# Editing a minibinder against a tetratrico peptide repeat protein

The target is a tetratrico peptide repeat group 5 domain-containing protein from Alphaproteobacteria, and the sequence used here may be one domain of it. Its binding site is mostly helical, mixing alanines, leucines and valines with charged and polar side chains, and includes a few loop residues.

Target sequence: MRHDPALIVRGQLLGQIEALQAASTTLSRGALCEQLDDIRGFARRYGFDAVEGLASLLESVVAFNGHRQVALTYLSLMREAAEGDPASRESARVYLAAAALRGCR

The binder is an 81-residue minibinder with four helices.

Starting sequence: SRLTREAAATLKLAVRMLGPDSDYAKLAIAYRRWREAKADPDSSPEEVERRRREAIAVAERIQRRIGGPAAERILYEPFGV

Predicted complex (target, then binder):
């Protein structure tokens, strides 16, 4: 903890994503969207652009369609994106495209 | 069906977020066309393979621009390559 503040922020974000992965099939749709909004805000604040985009997309999908099985796929992509380099603009676009591809399955 | 309509709505939103002229949006659209052809019993195997190659060509263009093994894995995994 003493010399890598970015590791602390990443660990907090990963914890939020993992908690939501564990609870996603049992949470109400409203609670799922609330937690996605929390993740989106945290990701925006600390520059995790891919996570912000994925959370926004998933929140929209859940709000309109209610499909929870897509949530596990998108949350897995968010975890992967949070572990990667947050500074890459192209990374966010890669993950959004990947989500679109996997949402078509 | 519900799944088809849901997938189309997700694609439309993702294309809007990516920018409709971007290679990433083109990839998502090309992938959807391949999946539709694959699911259509009237599509020939040649048409299905053509659509698959078109989508992979877009992914190759993106990968050449950005590189990196993680990005490569993420883009190609849905094609089984």
């Amino acid at each position: 903890m003493r010399h890598d503040p970015a590791l602390i922020v990443r660990g907090q974000l990963l914890g939020q994503i993992e908690a939501l992965q564990a609870a996603s099939t049992t949470l109400s749709r409203g609670a799922l969207c609330e937690q996605l909004d929390d993740i989106r805000g945290f990701a925006r604040r600390y520059g995790f652009d891919a996570v912000e985009g994925l959370a926004s997309l998933l929140e929209s999908v859940v709000a309109f369609n209610g499909h929870r099985q897509v949530a596990l796929t998108y949350l897995s992509l968010m975890r992967e994106a949070a572990e990667g380099d947050p500074a890459s603009r192209e990374s966010a676009r890669v993950y959004l495209a990947a989500a679109a591809l996997r949402g078509c399955r | 069906s519900r799944l088809t309509r849901e997938a189309a709505a997700t694609l439309k939103l993702a294309v809007r977020m990516l920018g409709p002229d971007s290679d990433y949006a083109k990839l998502a659209i090309a992938y959807r066309r391949w999946r539709e052809a694959k699911a259509d019993p009237d599509s020939s195997p040649e048409e299905v393979e053509r659509r698959r190659r078109e989508a992979i060509a877009v992914a190759e263009r993106i990968q050449r621009r950005i590189g990196g093994p993680a990005a490569e894995r993420i883009l190609y995994e849905p094609f089984g390559v």

All structures here are computed, and every effect on binding is a prediction that no experiment has checked. Each mutant is compared with the baseline, the best design up to that point. Edited positions always belong to the binder.

## Tyr31Trp

Problem: Tyr31, in helix 2, rests against the target's Leu101 and Cys104. What happens when it becomes the larger tryptophan?

Solution: The edit is predicted to be neutral, and the baseline stays. Trp31 keeps target Leu101 and trades Cys104 for Ala97 and Ala98. Elsewhere, the binder's Thr10, Met17 and Tyr24 lose touch with target Val61, Gly53 and Ala97, respectively, so gains and losses may cancel.

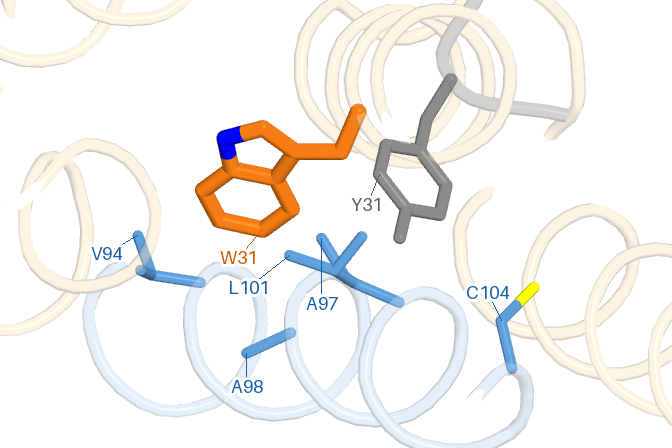
Tyr31Trp, with the old side chain in gray, the new one in orange, and target residues including Ala97, Ala98, Leu101 and Cys104 in blue. Each close-up shows one of several predicted models, with close polar atoms joined by dashes; the text goes by what most predictions agree on, which may be fewer bonds.

## Ala7Trp

Problem: Ala7, in helix 1, touches Cys104 in the target's terminal loop. How does tryptophan fare here?

Solution: This mutant ranks worse, so Ala7 remains. The binder cannot be placed reliably, which leaves its new contacts unknown. A space that suits a methyl group may be too tight for an indole ring.

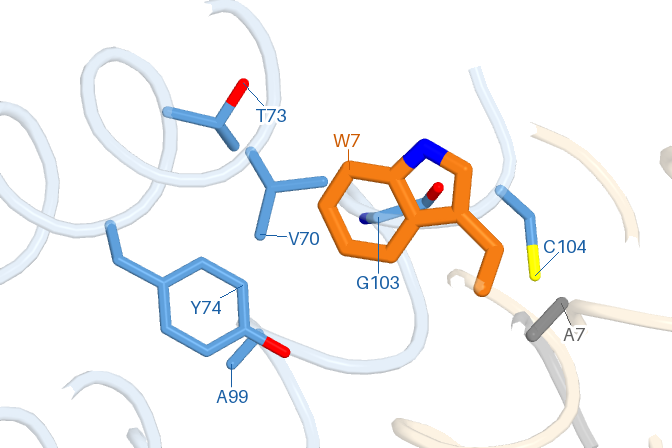
Ala7Trp near the target's Tyr74, Gly103 and Cys104.

## Leu18Ser

Problem: Leu18, in helix 1, lies against the target's Arg93, Leu96 and Ala97. What does a small, polar serine do in its place?

Solution: The predicted effect is negative, and the edit is dropped. No dependable model of the complex emerges. Serine is probably too short and polar to cover the largely nonpolar patch that leucine shields from water.

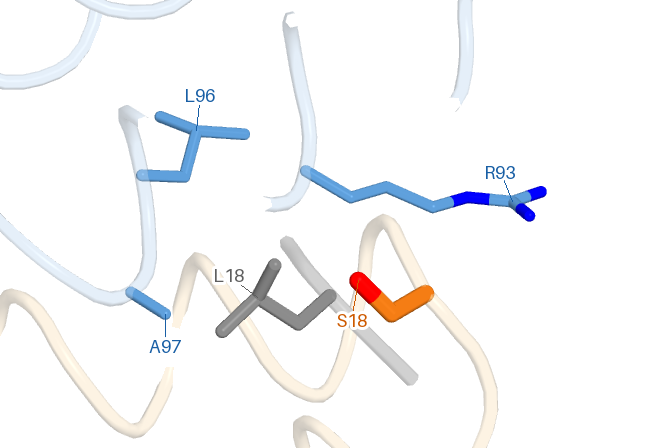
Leu18Ser beside the target's Arg93, Leu96 and Ala97.

## Leu18Phe and Tyr24Lys

Problem: Leu18 covers target Arg93, Leu96 and Ala97. Tyr24, in helix 2, hydrogen-bonds to target Glu90 and lies along Glu90, Arg93, Val94 and Ala97. What if they become phenylalanine and lysine?

Solution: The pair is predicted to destabilize the complex and is not kept. How this mutant sits is uncertain. Lysine could pair with a glutamate but lacks tyrosine's broad ring, and phenylalanine may fit poorly where leucine sits. Either edit could be responsible.

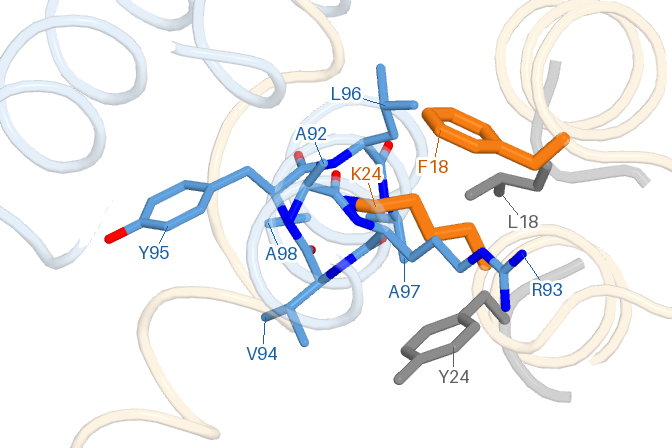
Leu18Phe and Tyr24Lys, overlaid on the baseline's pose, with target Arg93, Val94, Leu96 and Ala97.

## Ala7Ile and Ile66Met

Problem: Ala7 meets target Cys104, while Ile66, in helix 3, leans on target Glu90. How do isoleucine at 7 and methionine at 66 affect the design?

Solution: The modelled interaction gets weaker, and both edits are discarded. There is no trustworthy arrangement to inspect. Crowding at position 7 would agree with the Ala7Trp result, but the more flexible methionine may also carry a cost.

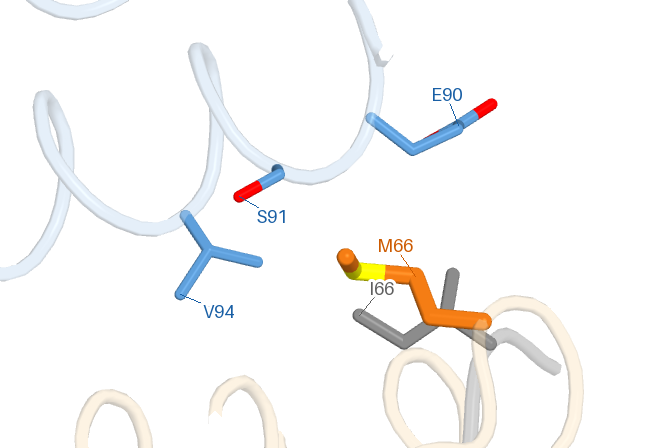
Ile66Met with the target's Glu90, Ser91 and Val94.

## Ala14Gly

Problem: Ala14, in helix 1, faces the target's Ala100. What follows when glycine removes its methyl group?

Solution: The edit is predicted to be deleterious, so alanine stays. The mutant's position on the target is unresolved. Glycine gives up a small nonpolar contact and tends to loosen helices, and either could explain the result.

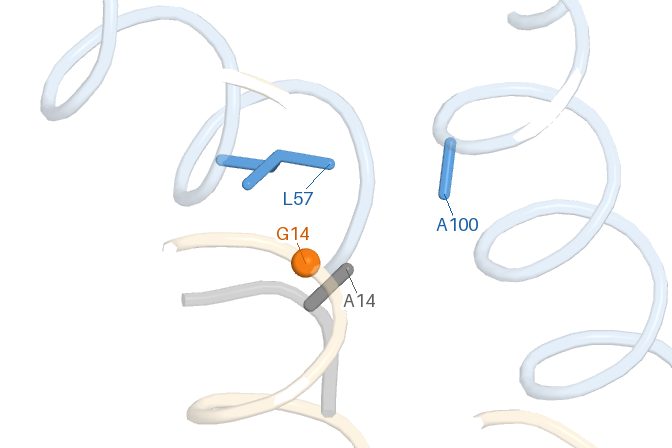
Ala14Gly opposite the target's Leu57 and Ala100.

## Ala14Tyr and Pro78Gln

Problem: Ala14 touches target Ala100, and Pro78, in helix 4, touches target Leu101. What is the effect of tyrosine at 14 together with glutamine at 78?

Solution: The mutant ranks worse and is set aside, with no reliable binding geometry. Tyrosine may hold closely spaced helices apart, while glutamine puts a polar group beside a leucine. Their effects cannot be separated.

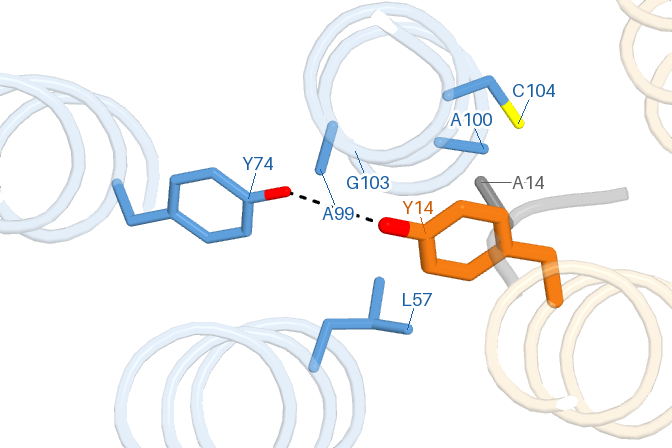
Ala14Tyr among the target's Leu57, Tyr74, Ala100 and Cys104.

## Arg32Tyr

Problem: Arg32, in helix 2, only grazes the target's Cys104. Does tyrosine there change anything?

Solution: The modelled interaction gets stronger, and Arg32Tyr enters the baseline. Tyr32 also makes little contact with target Cys104, although the backbone of binder Ile74 gains a hydrogen bond to target Arg102. The contacts at position 32 itself do not explain the gain.

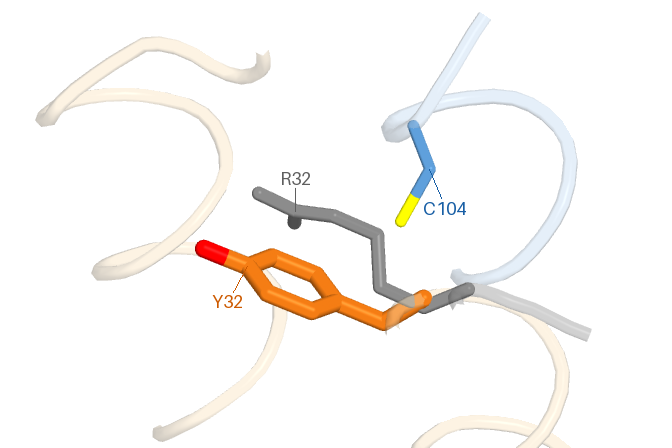
Arg32Tyr next to the target's Cys104.

## Pro69Asn and Ile74Leu

Problem: In helix 4, Pro69 has no lasting contact with the target. Ile74 sits against target Val94, Tyr95 and Ala98, with its backbone hydrogen-bonded to Arg102. What comes of asparagine at 69 and leucine at 74?

Solution: Together they are predicted to be beneficial, and both are carried forward. Leu74 keeps the same partners and Asn69 finds no consistent one, so the contacts offer no explanation. Replacing proline or a beta-branched isoleucine may help the helix form, but neither edit can be credited alone.

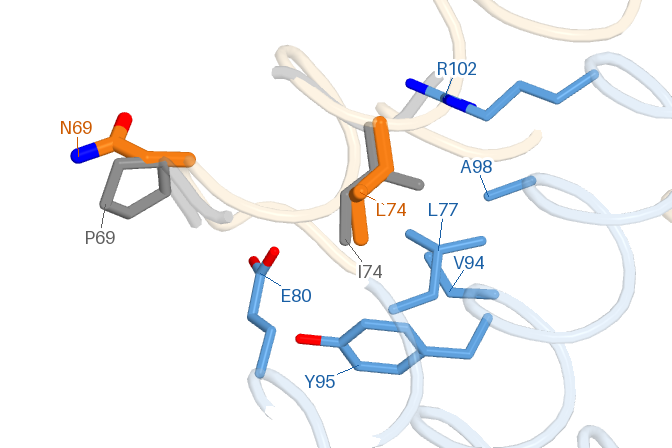
Pro69Asn and Ile74Leu with the target's Val94, Tyr95, Ala98 and Arg102.

## Leu13Phe and Leu18Lys

Problem: In helix 1, Leu13 contacts target Leu57, and Leu18 contacts target Arg93, Leu96 and Ala97. How does the design respond to phenylalanine at 13 and lysine at 18?

Solution: It ranks far worse, and the baseline is unchanged. No convincing placement is found. Lysine would bring a positive charge onto a nonpolar patch beside target Arg93, a plausible penalty given the other mutants that replace Leu18. Phenylalanine's bulk may contribute too.

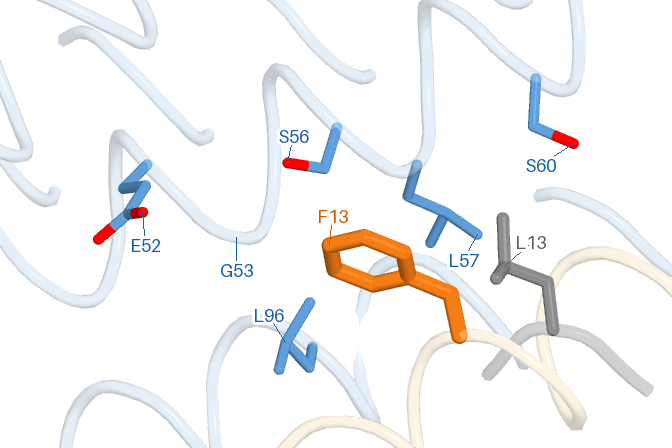
Leu13Phe, superimposed on the baseline's pose, near target Gly53, Ser56, Leu57 and Ser60.

## Leu13Ile

Problem: Leu13 rests on the target's Leu57. What does its isomer, isoleucine, do here?

Solution: The edit is predicted to stabilize the complex and joins the baseline. Ile13 reaches target Ser60 and Val61 as well as Leu57. Target His67 gains a contact with binder Glu6 and a hydrogen bond with binder Thr10. The binder's Ala14 picks up target Ala100 again, while its Leu74 loses target Val94. Branching nearer the backbone seems to seat helix 1 more snugly.

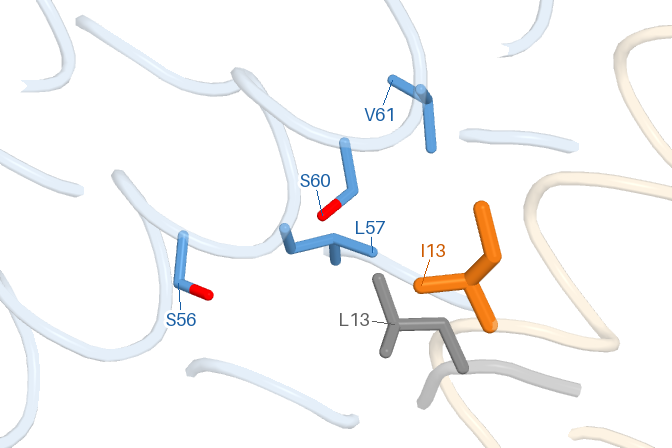
Leu13Ile against the target's Ser56, Leu57, Ser60 and Val61.

## Asn69Leu

Problem: In the current baseline, Asn69 of helix 4 hydrogen-bonds to the target's Ser91. What if a nonpolar leucine replaces it?

Solution: The ranking is about the same, so Asn69 is retained. Leu69 gives up the hydrogen bond and leans on target Glu90 instead. One modest contact may simply substitute for another.

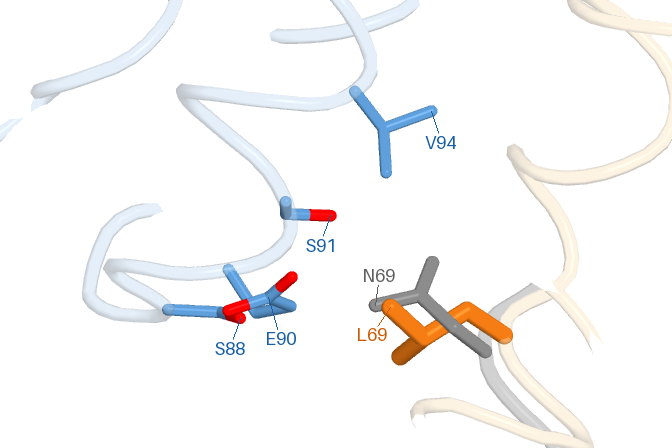
Asn69Leu near the target's Ser88, Glu90, Ser91 and Val94.

## Arg5Tyr

Problem: Arg5, in helix 1, has no regular partner on the target. How does a tyrosine there affect the prediction?

Solution: The predicted effect is neutral, and the edit is not adopted. Tyr5 does not engage the target either, which probably explains why exchanging a charge for a ring matters so little.

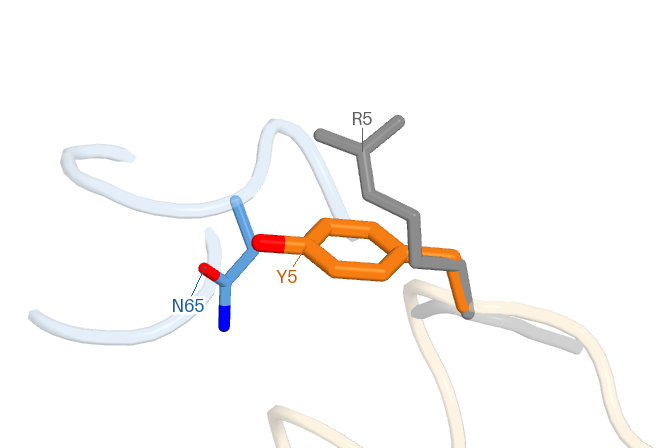
Arg5Tyr with the target's Asn65.

## Thr10Phe

Problem: Thr10, in helix 1, touches target Val61 and hydrogen-bonds to target His67. What happens with phenylalanine?

Solution: The modelled interaction is essentially unchanged, and Thr10 stays. Phe10 loses the hydrogen bond but spreads across target Leu57, Val61, Phe64, Ala100, Gly103 and Cys104, and binder Tyr31 gains a hydrogen bond to the backbone of target Leu101. However, binder Ile13 loses target Leu57 and Val61, and binder Glu6 loses target His67. The ring appears to gain its contacts at its neighbors' expense.

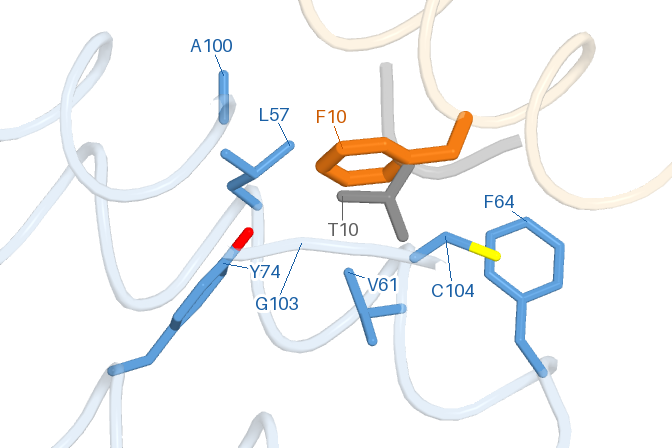
Thr10Phe among the target's Leu57, Val61, Phe64, Ala100 and Cys104.

## Thr4Ser

Problem: Thr4, in helix 1, makes no persistent contact with the target. Does trimming it to serine matter?

Solution: The predicted effect is positive, and this mutant becomes the baseline. Ser4 also stays clear of the target, but binder Tyr32 now lies against target Ala100 and hydrogen-bonds to the backbone of Cys104. The benefit is presumably indirect, perhaps a small shift in how the binder's helices settle.

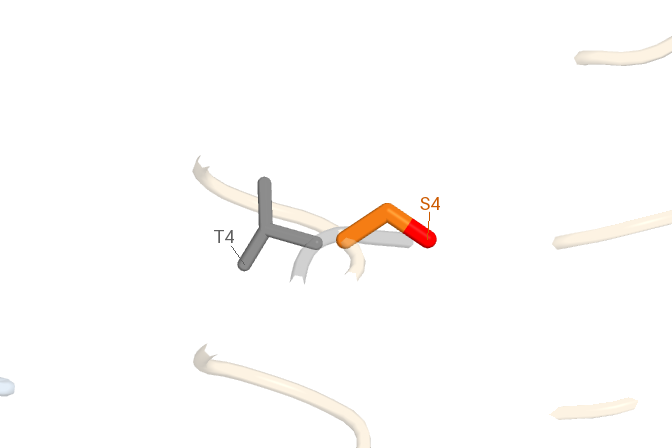
Thr4Ser, with no target residue near enough to draw.

## Thr10Met and Tyr32Trp

Problem: Thr10 contacts target Val61 and hydrogen-bonds to His67. Tyr32 rests on target Ala100 and Cys104, with hydrogen bonds to the backbone at Ala100, Gly103 and Cys104. What do methionine at 10 and tryptophan at 32 do?

Solution: The combination is predicted to be deleterious and is dropped. Met10 touches target Val61 and Ala100 but loses the His67 bond. Trp32 touches target Gly103 and keeps only the backbone bond to Ala100. Binder Ala9 shifts from target Asn65 to Phe64, and binder Tyr31 gains a bond to the backbone of target Leu101, but both it and binder Arg35 lose target Cys104. A looser hold on the target's end is a likely cause, though neither edit is isolated.

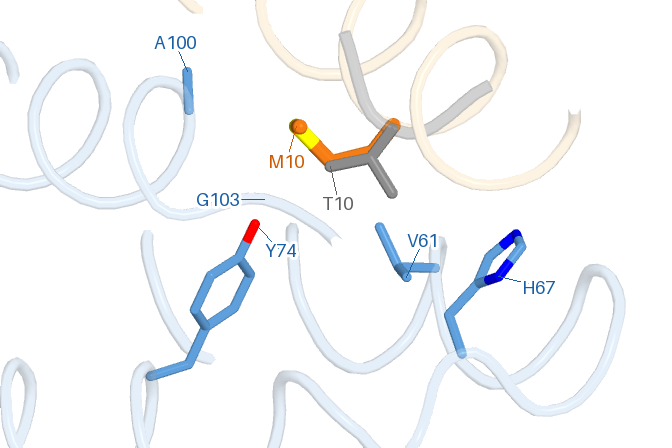
Thr10Met with the target's Val61, His67 and Ala100.

## Arg35Gln

Problem: Arg35, in helix 2, lies against the target's Cys104. How does the shorter, uncharged glutamine compare?

Solution: This mutant ranks about level with the baseline, which keeps Arg35. Gln35 only brushes target Cys104, and binder Tyr32 loses its packing against target Ala100 and its backbone bonds to Ala100 and Gly103. Those particular contacts may therefore add little.

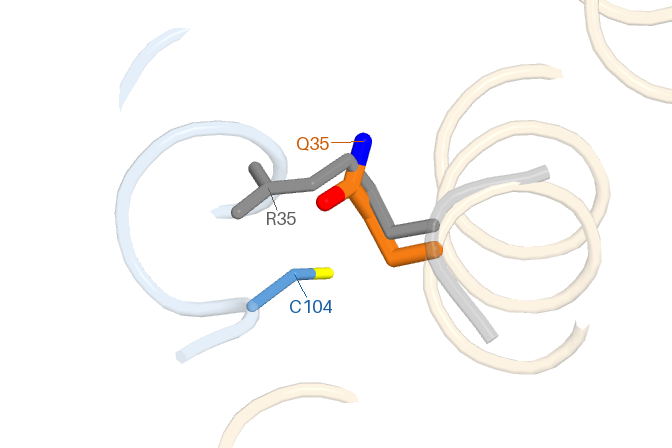
Arg35Gln beside the target's Cys104.

## The overall best design

The best design carries Thr4Ser, Leu13Ile, Arg32Tyr, Pro69Asn and Ile74Leu. It ranks far better than the start, and its interface is predicted with confidence.

Final sequence: SRLSREAAATLKIAVRMLGPDSDYAKLAIAYYRWREAKADPDSSPEEVERRRREAIAVAERIQRRIGGNAAERLLYEPFGV

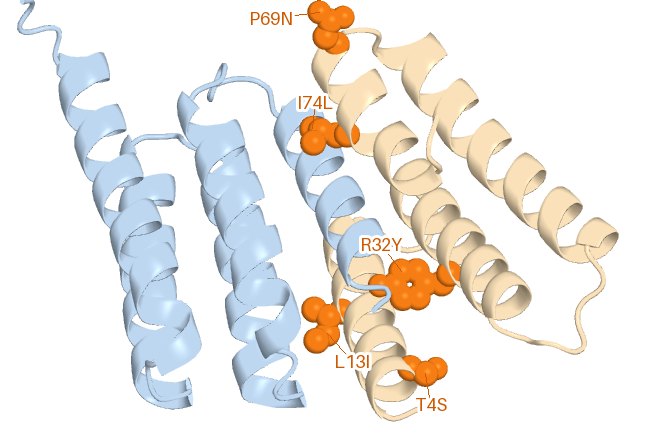
The final complex, with the target in pale blue, the binder in pale orange and the side chains that differ from the start as orange spheres.

## What this target wants from a binder

The predictions favor a closely fitted, mostly nonpolar face on binder helix 1. Ile13 and Met17 share target Leu57, Leu18 covers target Arg93, Leu96 and Ala97, and small alanines at 7 and 14 meet target Cys104 and Ala100.

On helix 2, the favored design uses tyrosines, which can both pack and hydrogen-bond: Tyr24 at target Glu90, and Tyr31 and Tyr32 around target Cys104. The binder's Leu27, Leu74, Leu75 and Pro78 cover the nonpolar surface from target Val94 to Leu101. Its Arg65, Arg73 and Glu77 form salt bridges with target Glu90, Glu80 and Arg102, respectively, although no mutant tests them.

The predictions argue against tryptophan at binder position 7, glycine at 14 and serine at 18. Paired edits suggest, less firmly, avoiding bulk at 7 and 14, a charge or ring at 18, and replacement of Tyr24 or Tyr32. Extra contacts from larger rings at 10 or 31 bring no predicted gain, whereas subtle edits such as Leu13Ile and Thr4Ser are favored.